The binder covers a patch of helices and loops on the toxin component of a Fic family toxin-antitoxin system. Phenylalanines, prolines and other nonpolar residues make up much of this surface, alongside several acidic side chains and an arginine.

Target sequence: MKITMEWAWTALAHHLPFDPAVWDPSGIVAAVARHQNDLVLVADQPQPDTAWRAAALLHTLAVCPPLASPMNEFYAVAITRSYLNVAGAKTLPGTESLADLVEQAKTGAADVSAVAEEIRAHIEP

The starting design is an 86-residue minibinder that meets the target through helices 1 and 3: SERARRRAKGKWFLRFFVEYAPVALYLLLKANERGPSDALTSMRARVEALQKKIADEGLTPDNASDEELDEVVAVSIEAMDVQAAA

This is the structural model for those sequences.
């Protein structure tokens, strides 16, 4: 399952207090584009799973922030959790766990694949 | 009316606070690790205390008083301001 740019924009008003100023909408565009991307891989590679597509959103928003801190961190957590929910994840990562992944992405401690592994562990019982 | 708008704002903040207080607590902790301060420590304690109060009293948008909603708004805004200043 994939989300759209419109869905991501609507999430700002739905999940965040105030109408936070978007400093740089290109971060949202990039996050949605990476989320929607079907990886160009060698034959026999699987399509991106729900966890990878969620990690693409979270990581891209963390490294290309459209909003000022701390609103950007709340946005990255909220949209990632919302995606996992609509994609049918049986369990959702806690918001604190996702905030930690945002920090790891910001500092370069985790790439998209590492974020995806952690998300996958929370959504697969 | 002004009271109705104020309550609607407070109800929205209560829903937001219940969902995202763990993020606020995490971010305040990480900011305090980078630069310890009494303001960050005190703010974490206030967020934790409000979280416990909401849980203990079973506060919901439907049962919260004007004063309880105002408290949630004030704590939420201050937590964001303290984090932004760090």
């Amino acid at each position: 399952m994939k989300i759209t740019m419109e869905w991501a924009w609507t999430a700002l008003a739905h999940h965040l207090p105030f109408d936070p100023a978007v400093w740089d909408p290109s971060g949202i565009v990039a996050a949605v584009a990476r989320h929607q991307n079907d990886l160009v891989l060698v034959a026999d590679q699987p399509q991106p799973d729900t966890a990878w597509r969620a990690a693409a959103l979270l990581h891209t928003l963390a490294v290309c922030p459209p909003l000022a801190s701390p609103m950007n961190e709340f946005y990255a957590v909220a949209i990632t959790r919302s995606y996992l929910n609509v994609a049918g994840a049986k369990t959702l990562p806690g918001t604190e766990s996702l905030a930690d992944l945002v920090e790891q992405a910001k500092t370069g401690a985790a790439d998209v694949s590492a974020v995806a592994e952690e998300i996958r562990a929370h959504i697969e019982p | 009316s002004e009271r109705a708008r104020r309550r609607a704002k407070g109800k929205w903040f209560l829903r937001f606070f219940v969902e995202y207080a763990p993020v606020a607590l995490y971010l305040l902790l990480k900011a305090n690790e980078r630069g310890p301060s009494d303001a960050l420590t005190s703010m974490r304690a206030r967020v934790e205390a409000l979280q416990k109060k909401i849980a203990d009293e079973g506060l919901t948008p439907d049962n919260a008083s004007d004063e309880e909603l105002d408290e949630v708004v004030a704590v939420s805004i201050e937590a964001m301001d303290v984090q932004a200043a760090a």

All structures and outcomes here are computed predictions, and none has been measured. Each design is made from, and compared with, the best one so far, called the incumbent.

## Design 1: positions 13 and 23

Helix 1 receives tyrosine in place of Phe13 and glutamate in place of Val23. Phe13 rests on target Pro17 and Phe18, while Val23 sits against target Phe74, Val77, Thr95 and Ala99. Predicted affinity falls sharply, and no reliable binding pose emerges. Burying a charge at position 23 is a plausible cause, but the two effects cannot be separated.

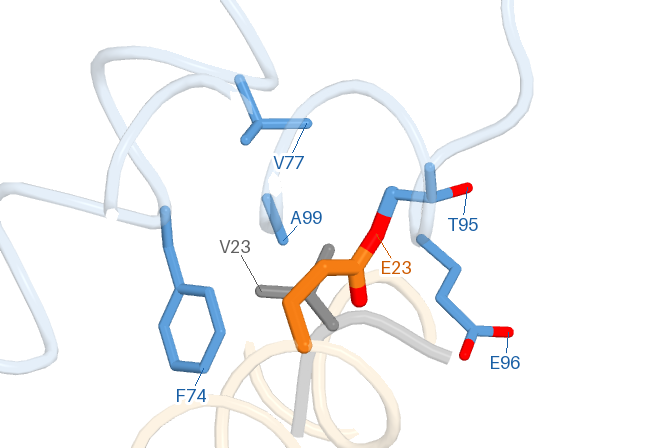
Glutamate (orange) in place of binder Val23 (gray), with target Phe74, Val77, Thr95 and Ala99 (blue). Dashes in these pictures mark polar contacts in a single prediction; only those that persist from model to model count as bonds in the text.

## Design 2: position 27

This design has arginine in place of Leu27, a helix 1 residue lying against target Glu73. The result is a large predicted loss, with the binder's placement uncertain. Although arginine could in principle pair with the glutamate, the site probably suits a more compact, nonpolar side chain.

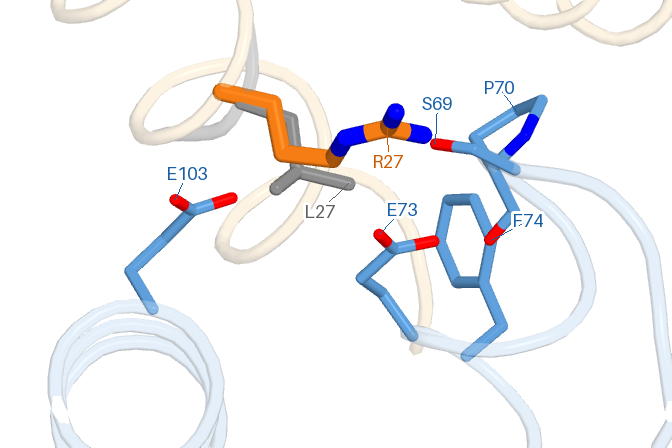
Arginine in place of binder Leu27, overlaid on the incumbent's pose near target Pro70, Glu73 and Phe74.

## Design 3: positions 20 and 77

Arginine in place of Tyr20 is combined with phenylalanine in place of Ile77. Tyr20, on helix 1, contacts target Phe74, Ala78 and Thr95; Ile77, on helix 3, meets target Phe18. The calculation strongly disfavors the pair and settles on no dependable pose. Losing the tyrosine's packing may be responsible, though either substitution could contribute.

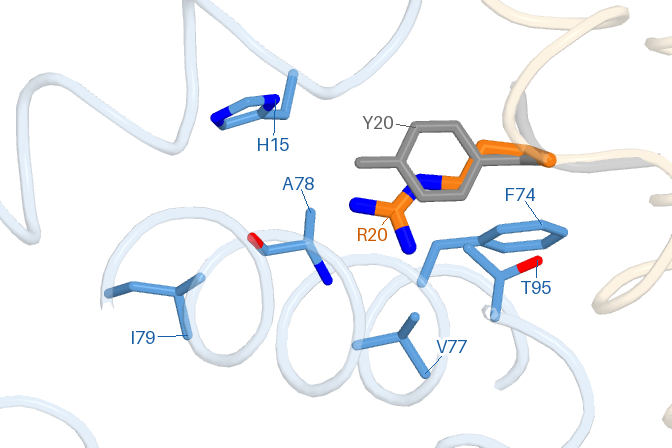
Arginine in place of binder Tyr20, overlaid on the incumbent's pose near target Phe74, Ala78 and Thr95.

## Design 4: position 84

Helix 3 takes glycine in place of Ala84, which only grazes target Ser69 and Pro70. The substitution is predicted to be damaging, and the bound arrangement becomes uncertain. Glycine's flexibility may loosen the end of the helix.

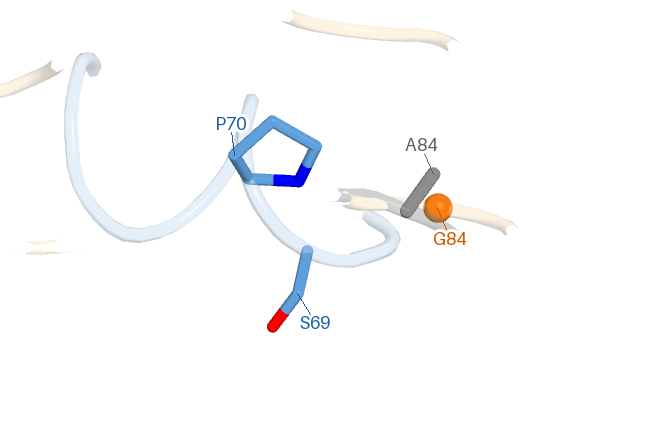
Glycine in place of binder Ala84, beside target Ser69 and Pro70.

## Design 5: position 77

Here glutamine stands in place of Ile77, which leans on Phe18 in a target loop. Predicted affinity rises, and this design becomes the incumbent. Gln77 rests on the same ring, so the contacts do not explain the gain. A partly exposed position might suit glutamine's polar tip.

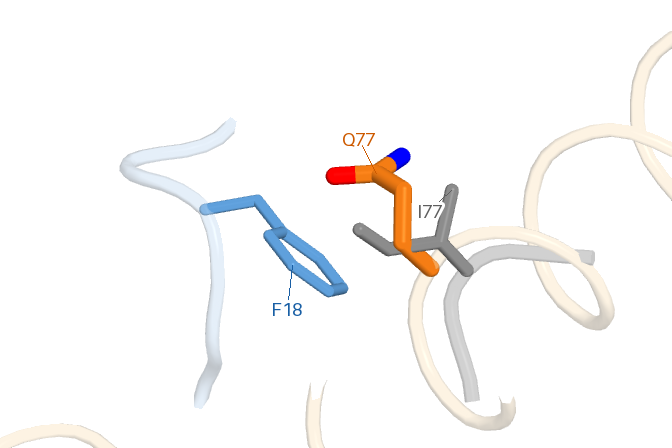
Glutamine in place of binder Ile77, beside target Phe18.

## Design 6: position 27

The binder carries tyrosine in place of Leu27, which in the incumbent touches target Glu73 and Phe74. This is predicted to diminish binding greatly. Tyr27 keeps Glu73, reaches target Ala99 and hydrogen-bonds to its backbone, but loses Phe74; binder Tyr20 also picks up target Val77. As with arginine, a longer and more polar side chain seems to fit poorly, despite the added contacts.

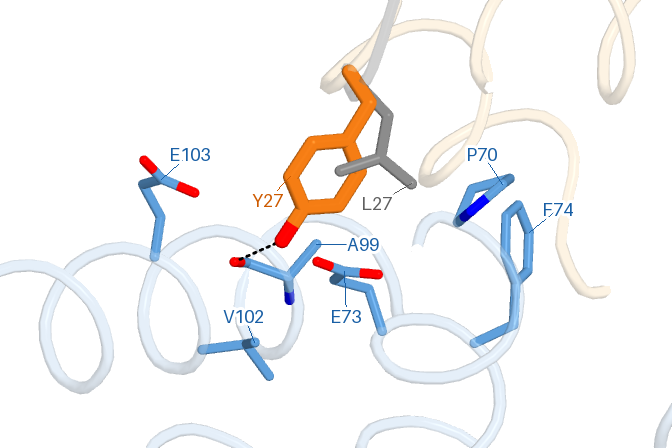
Tyrosine in place of binder Leu27, among target Glu73, Phe74 and Ala99.

## Design 7: position 19

Threonine goes in place of Glu19, a helix 1 residue with a salt bridge to target Arg81 and a backbone hydrogen bond with target Thr95. The outcome is a predicted loss. Thr19 merely brushes Thr95, and a new salt bridge between binder Arg34 and target Glu103 apparently fails to compensate. Glutamate's reach and negative charge probably both matter.

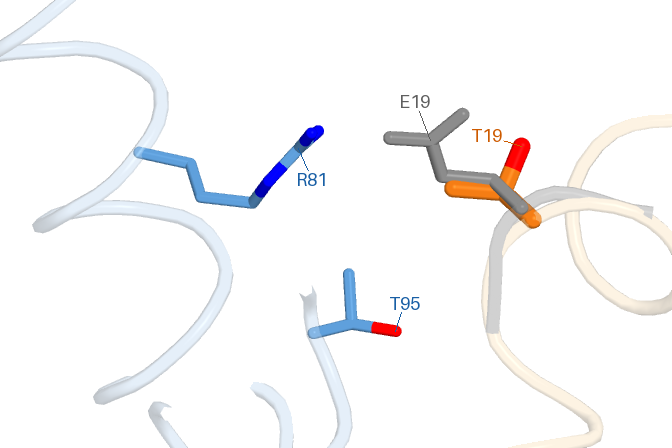
Threonine in place of binder Glu19, with target Arg81 and Thr95.

## Design 8: position 26

Helix 1 has phenylalanine in place of Tyr26, which lies across target Glu96, Ala99, Asp100 and Glu103 and hydrogen-bonds to Asp100. The calculation favors the substitution, and it joins Gln77 in the incumbent. Phe26 keeps the packing without the hydrogen bond, while binder Arg34 gains a salt bridge to Glu103. The ring appears to be the useful part; a hydroxyl bond may earn little where water competes for it.

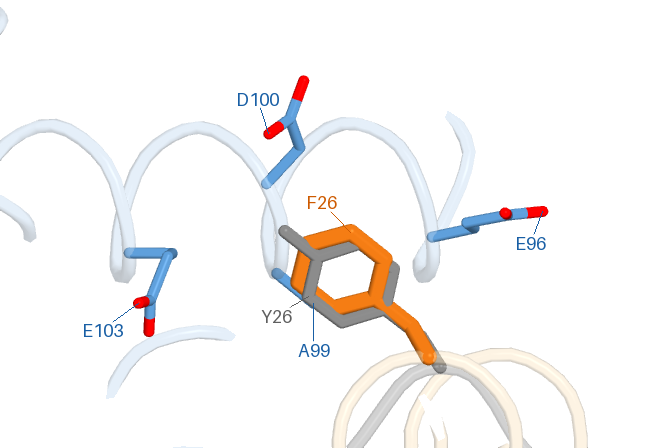
Phenylalanine in place of binder Tyr26, with target Glu96, Ala99, Asp100 and Glu103.

## Design 9: position 23

This design puts serine in place of Val23, which nestles among target Phe74, Thr95 and Ala99. Predicted affinity drops steeply, leaving no trustworthy pose. Serine is smaller and polar, so it likely fills this largely nonpolar niche badly. A need for a hydrophobic residue would also fit the glutamate in design 1.

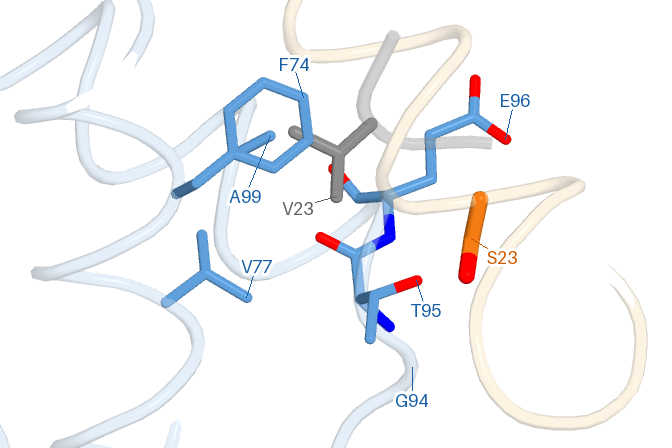
Serine in place of binder Val23, overlaid on the incumbent's pose near target Phe74, Thr95 and Ala99.

## Design 10: position 34

Glutamate appears in place of Arg34, the helix 1 residue paired with target Glu103. The charge reversal is predicted to be severely damaging. Glu34 finds no stable partner on the target. Binder Leu27 trades target Phe74 for Glu103, and binder Glu19 loses its backbone hydrogen bond with target Thr95. Repulsion from the acidic surface may be shifting the helix.

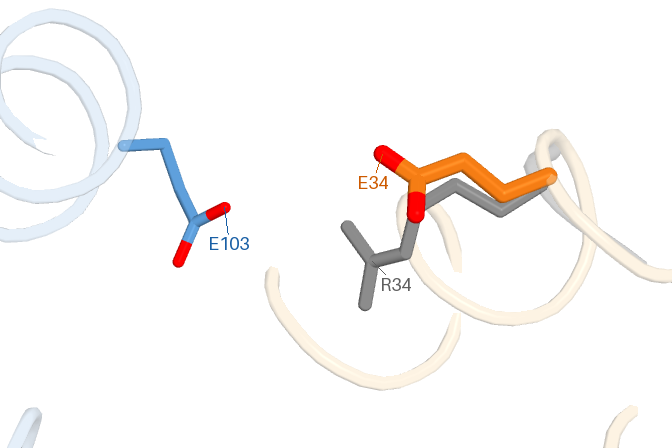
Glutamate in place of binder Arg34, with target Glu103.

## Design 11: positions 24 and 83

Leucine in place of Ala24 comes with leucine in place of Gln83. Ala24, on helix 1, scarcely reaches target Phe74, and Gln83, on helix 3, rests on target Pro70. Together they are predicted to boost binding, and both pass into the incumbent. Leu24 now packs against Phe74, while Leu83 keeps Pro70. Fuller nonpolar packing is a likely reason, though neither substitution can be credited alone.

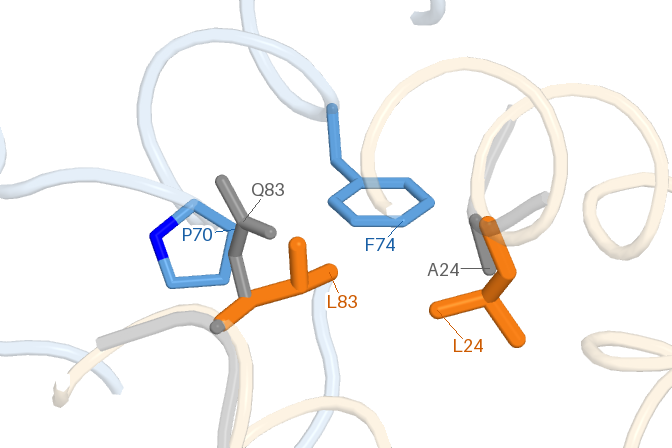
Leucines in place of binder Ala24 and Gln83, with target Phe74 and Pro70.

## Design 12: position 77

Helix 3 receives tryptophan in place of Gln77, which contacts target Phe18. Predicted affinity falls, so glutamine stays. Trp77 also lies against Phe18, and the contacts leave the difference unexplained. Since glutamine outranks isoleucine as well, hydrophobic bulk may be unhelpful here.

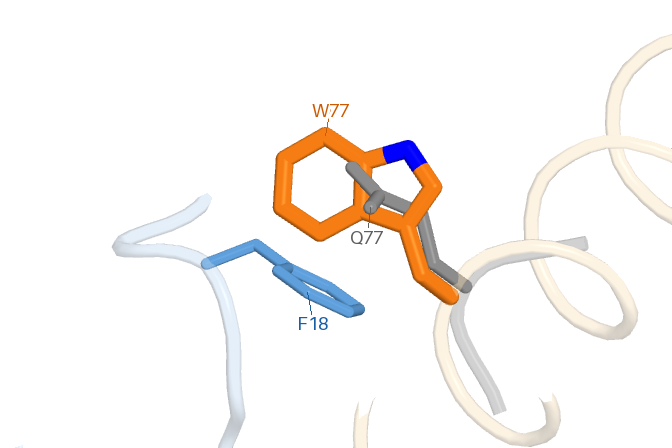
Tryptophan in place of binder Gln77, beside target Phe18.

## Design 13: position 20

The binder has alanine in place of Tyr20, whose side chain covers target Phe74, Ala78 and Thr95. A large predicted loss follows, and the binder cannot be placed with confidence. A methyl group presumably leaves empty much of the space that the ring fills.

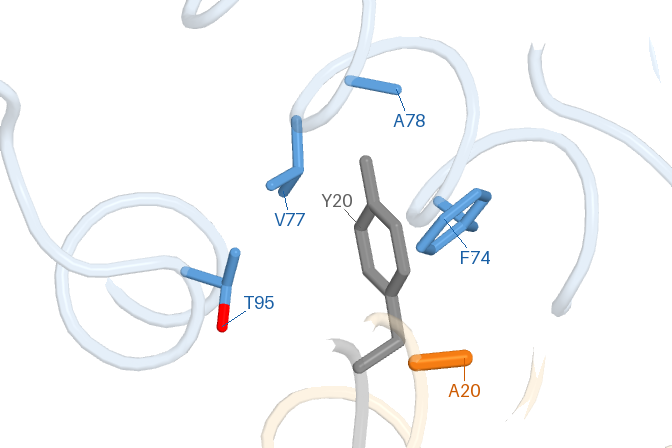
Alanine in place of binder Tyr20, with target Phe74, Val77, Ala78 and Thr95.

## Design 14: position 26

Arginine stands in place of Phe26, which spans target Glu96, Ala99, Asp100 and Glu103. The substitution is heavily disfavored by the calculation. Arg26 forms a salt bridge with Asp100 but gives up the other neighbors. Binder Arg34 loses its bridge to Glu103, while binder Tyr20 gains target Val77. Even on this acidic stretch, a ring's broad packing seems worth more than a complementary charge.

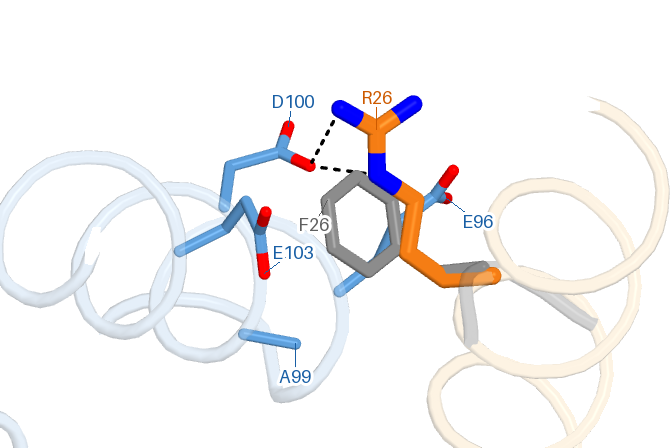
Arginine in place of binder Phe26, with target Glu96, Ala99, Asp100 and Glu103.

## Design 15: position 20

This design carries threonine in place of Tyr20, the binder's contact with target Phe74, Ala78 and Thr95. It is predicted to diminish binding greatly. Thr20 makes no consistent contact, and binder Glu19 loses its bonds with target Arg81 and Thr95. On helix 3, Met80 moves from target Phe18 to Pro17 and Pro70. Like alanine, threonine is probably too short to hold the helix in position against the target.

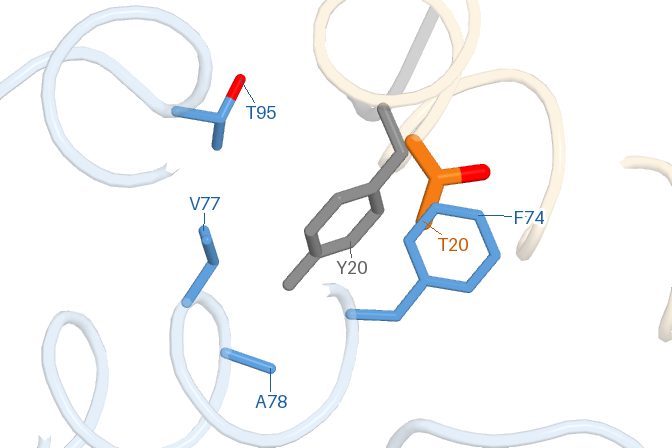
Threonine in place of binder Tyr20, with target Phe74, Val77, Ala78 and Thr95.

## Design 16: position 12

Helix 1 takes proline in place of Trp12, which lies against target His15, Leu16 and Pro17. The substitution is predicted to be advantageous and enters the incumbent. Pro12 only skims Pro17, but binder Phe16 gains target Leu16 and Phe18, and binder Tyr20 forms a hydrogen bond with His15. Proline usually strains a helix, yet removing the bulky tryptophan may let these neighbors settle closer. Whether proline itself helps is unresolved.

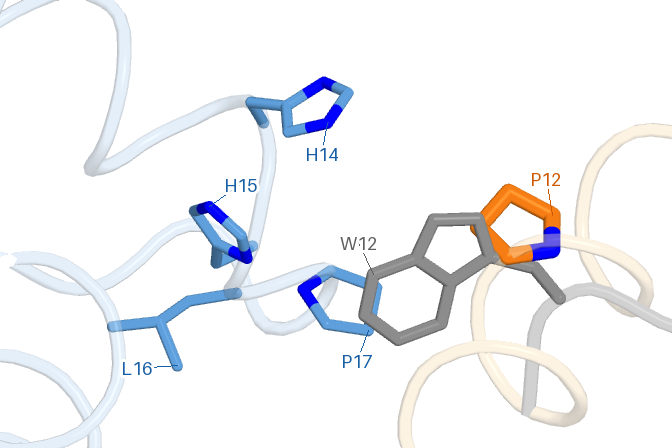
Proline in place of binder Trp12, with target His14, His15, Leu16 and Pro17.

## The resulting binder

Design 16 is the best overall, with a large predicted gain over the start. It has proline in place of Trp12, leucine in place of Ala24, phenylalanine in place of Tyr26, glutamine in place of Ile77 and leucine in place of Gln83.

Its sequence: SERARRRAKGKPFLRFFVEYAPVLLFLLLKANERGPSDALTSMRARVEALQKKIADEGLTPDNASDEELDEVVAVSQEAMDVLAAA

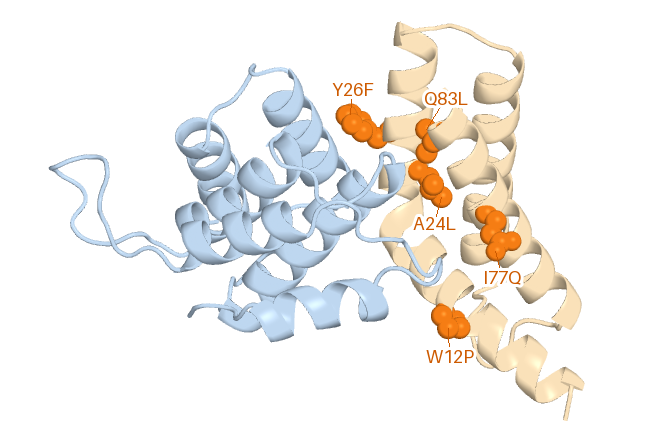
The final complex, with the target pale blue, the binder pale orange and the side chains that differ from the start as orange spheres.

## What the target favors

In the confidently modelled final interface, helix 1 carries most of the contact. Binder Phe13 and Phe16 cover target Pro17 and Phe18, and binder Phe16, Tyr20, Val23, Leu24 and Leu27 surround target Phe74. From helix 3, Met80 joins that cluster, Ser76 and Gln77 meet target Phe18, and Leu83 meets target Pro70.

The predictions favor aromatic rings at binder positions 20 and 26, compact hydrophobic side chains at 23 and 27, and leucines at 24 and 83 taken together. They prefer glutamine to isoleucine or tryptophan at 77, and proline to tryptophan at 12. They also favor an acid at 19 facing target Arg81 and a base at 34 facing target Glu103.

They argue against shortening binder Tyr20, making 23 polar, putting a longer polar side chain at 27, reversing the charge at 34 and placing glycine at 84. At 26 and 27, they also disfavor trading existing packing for a new salt bridge or hydrogen bond.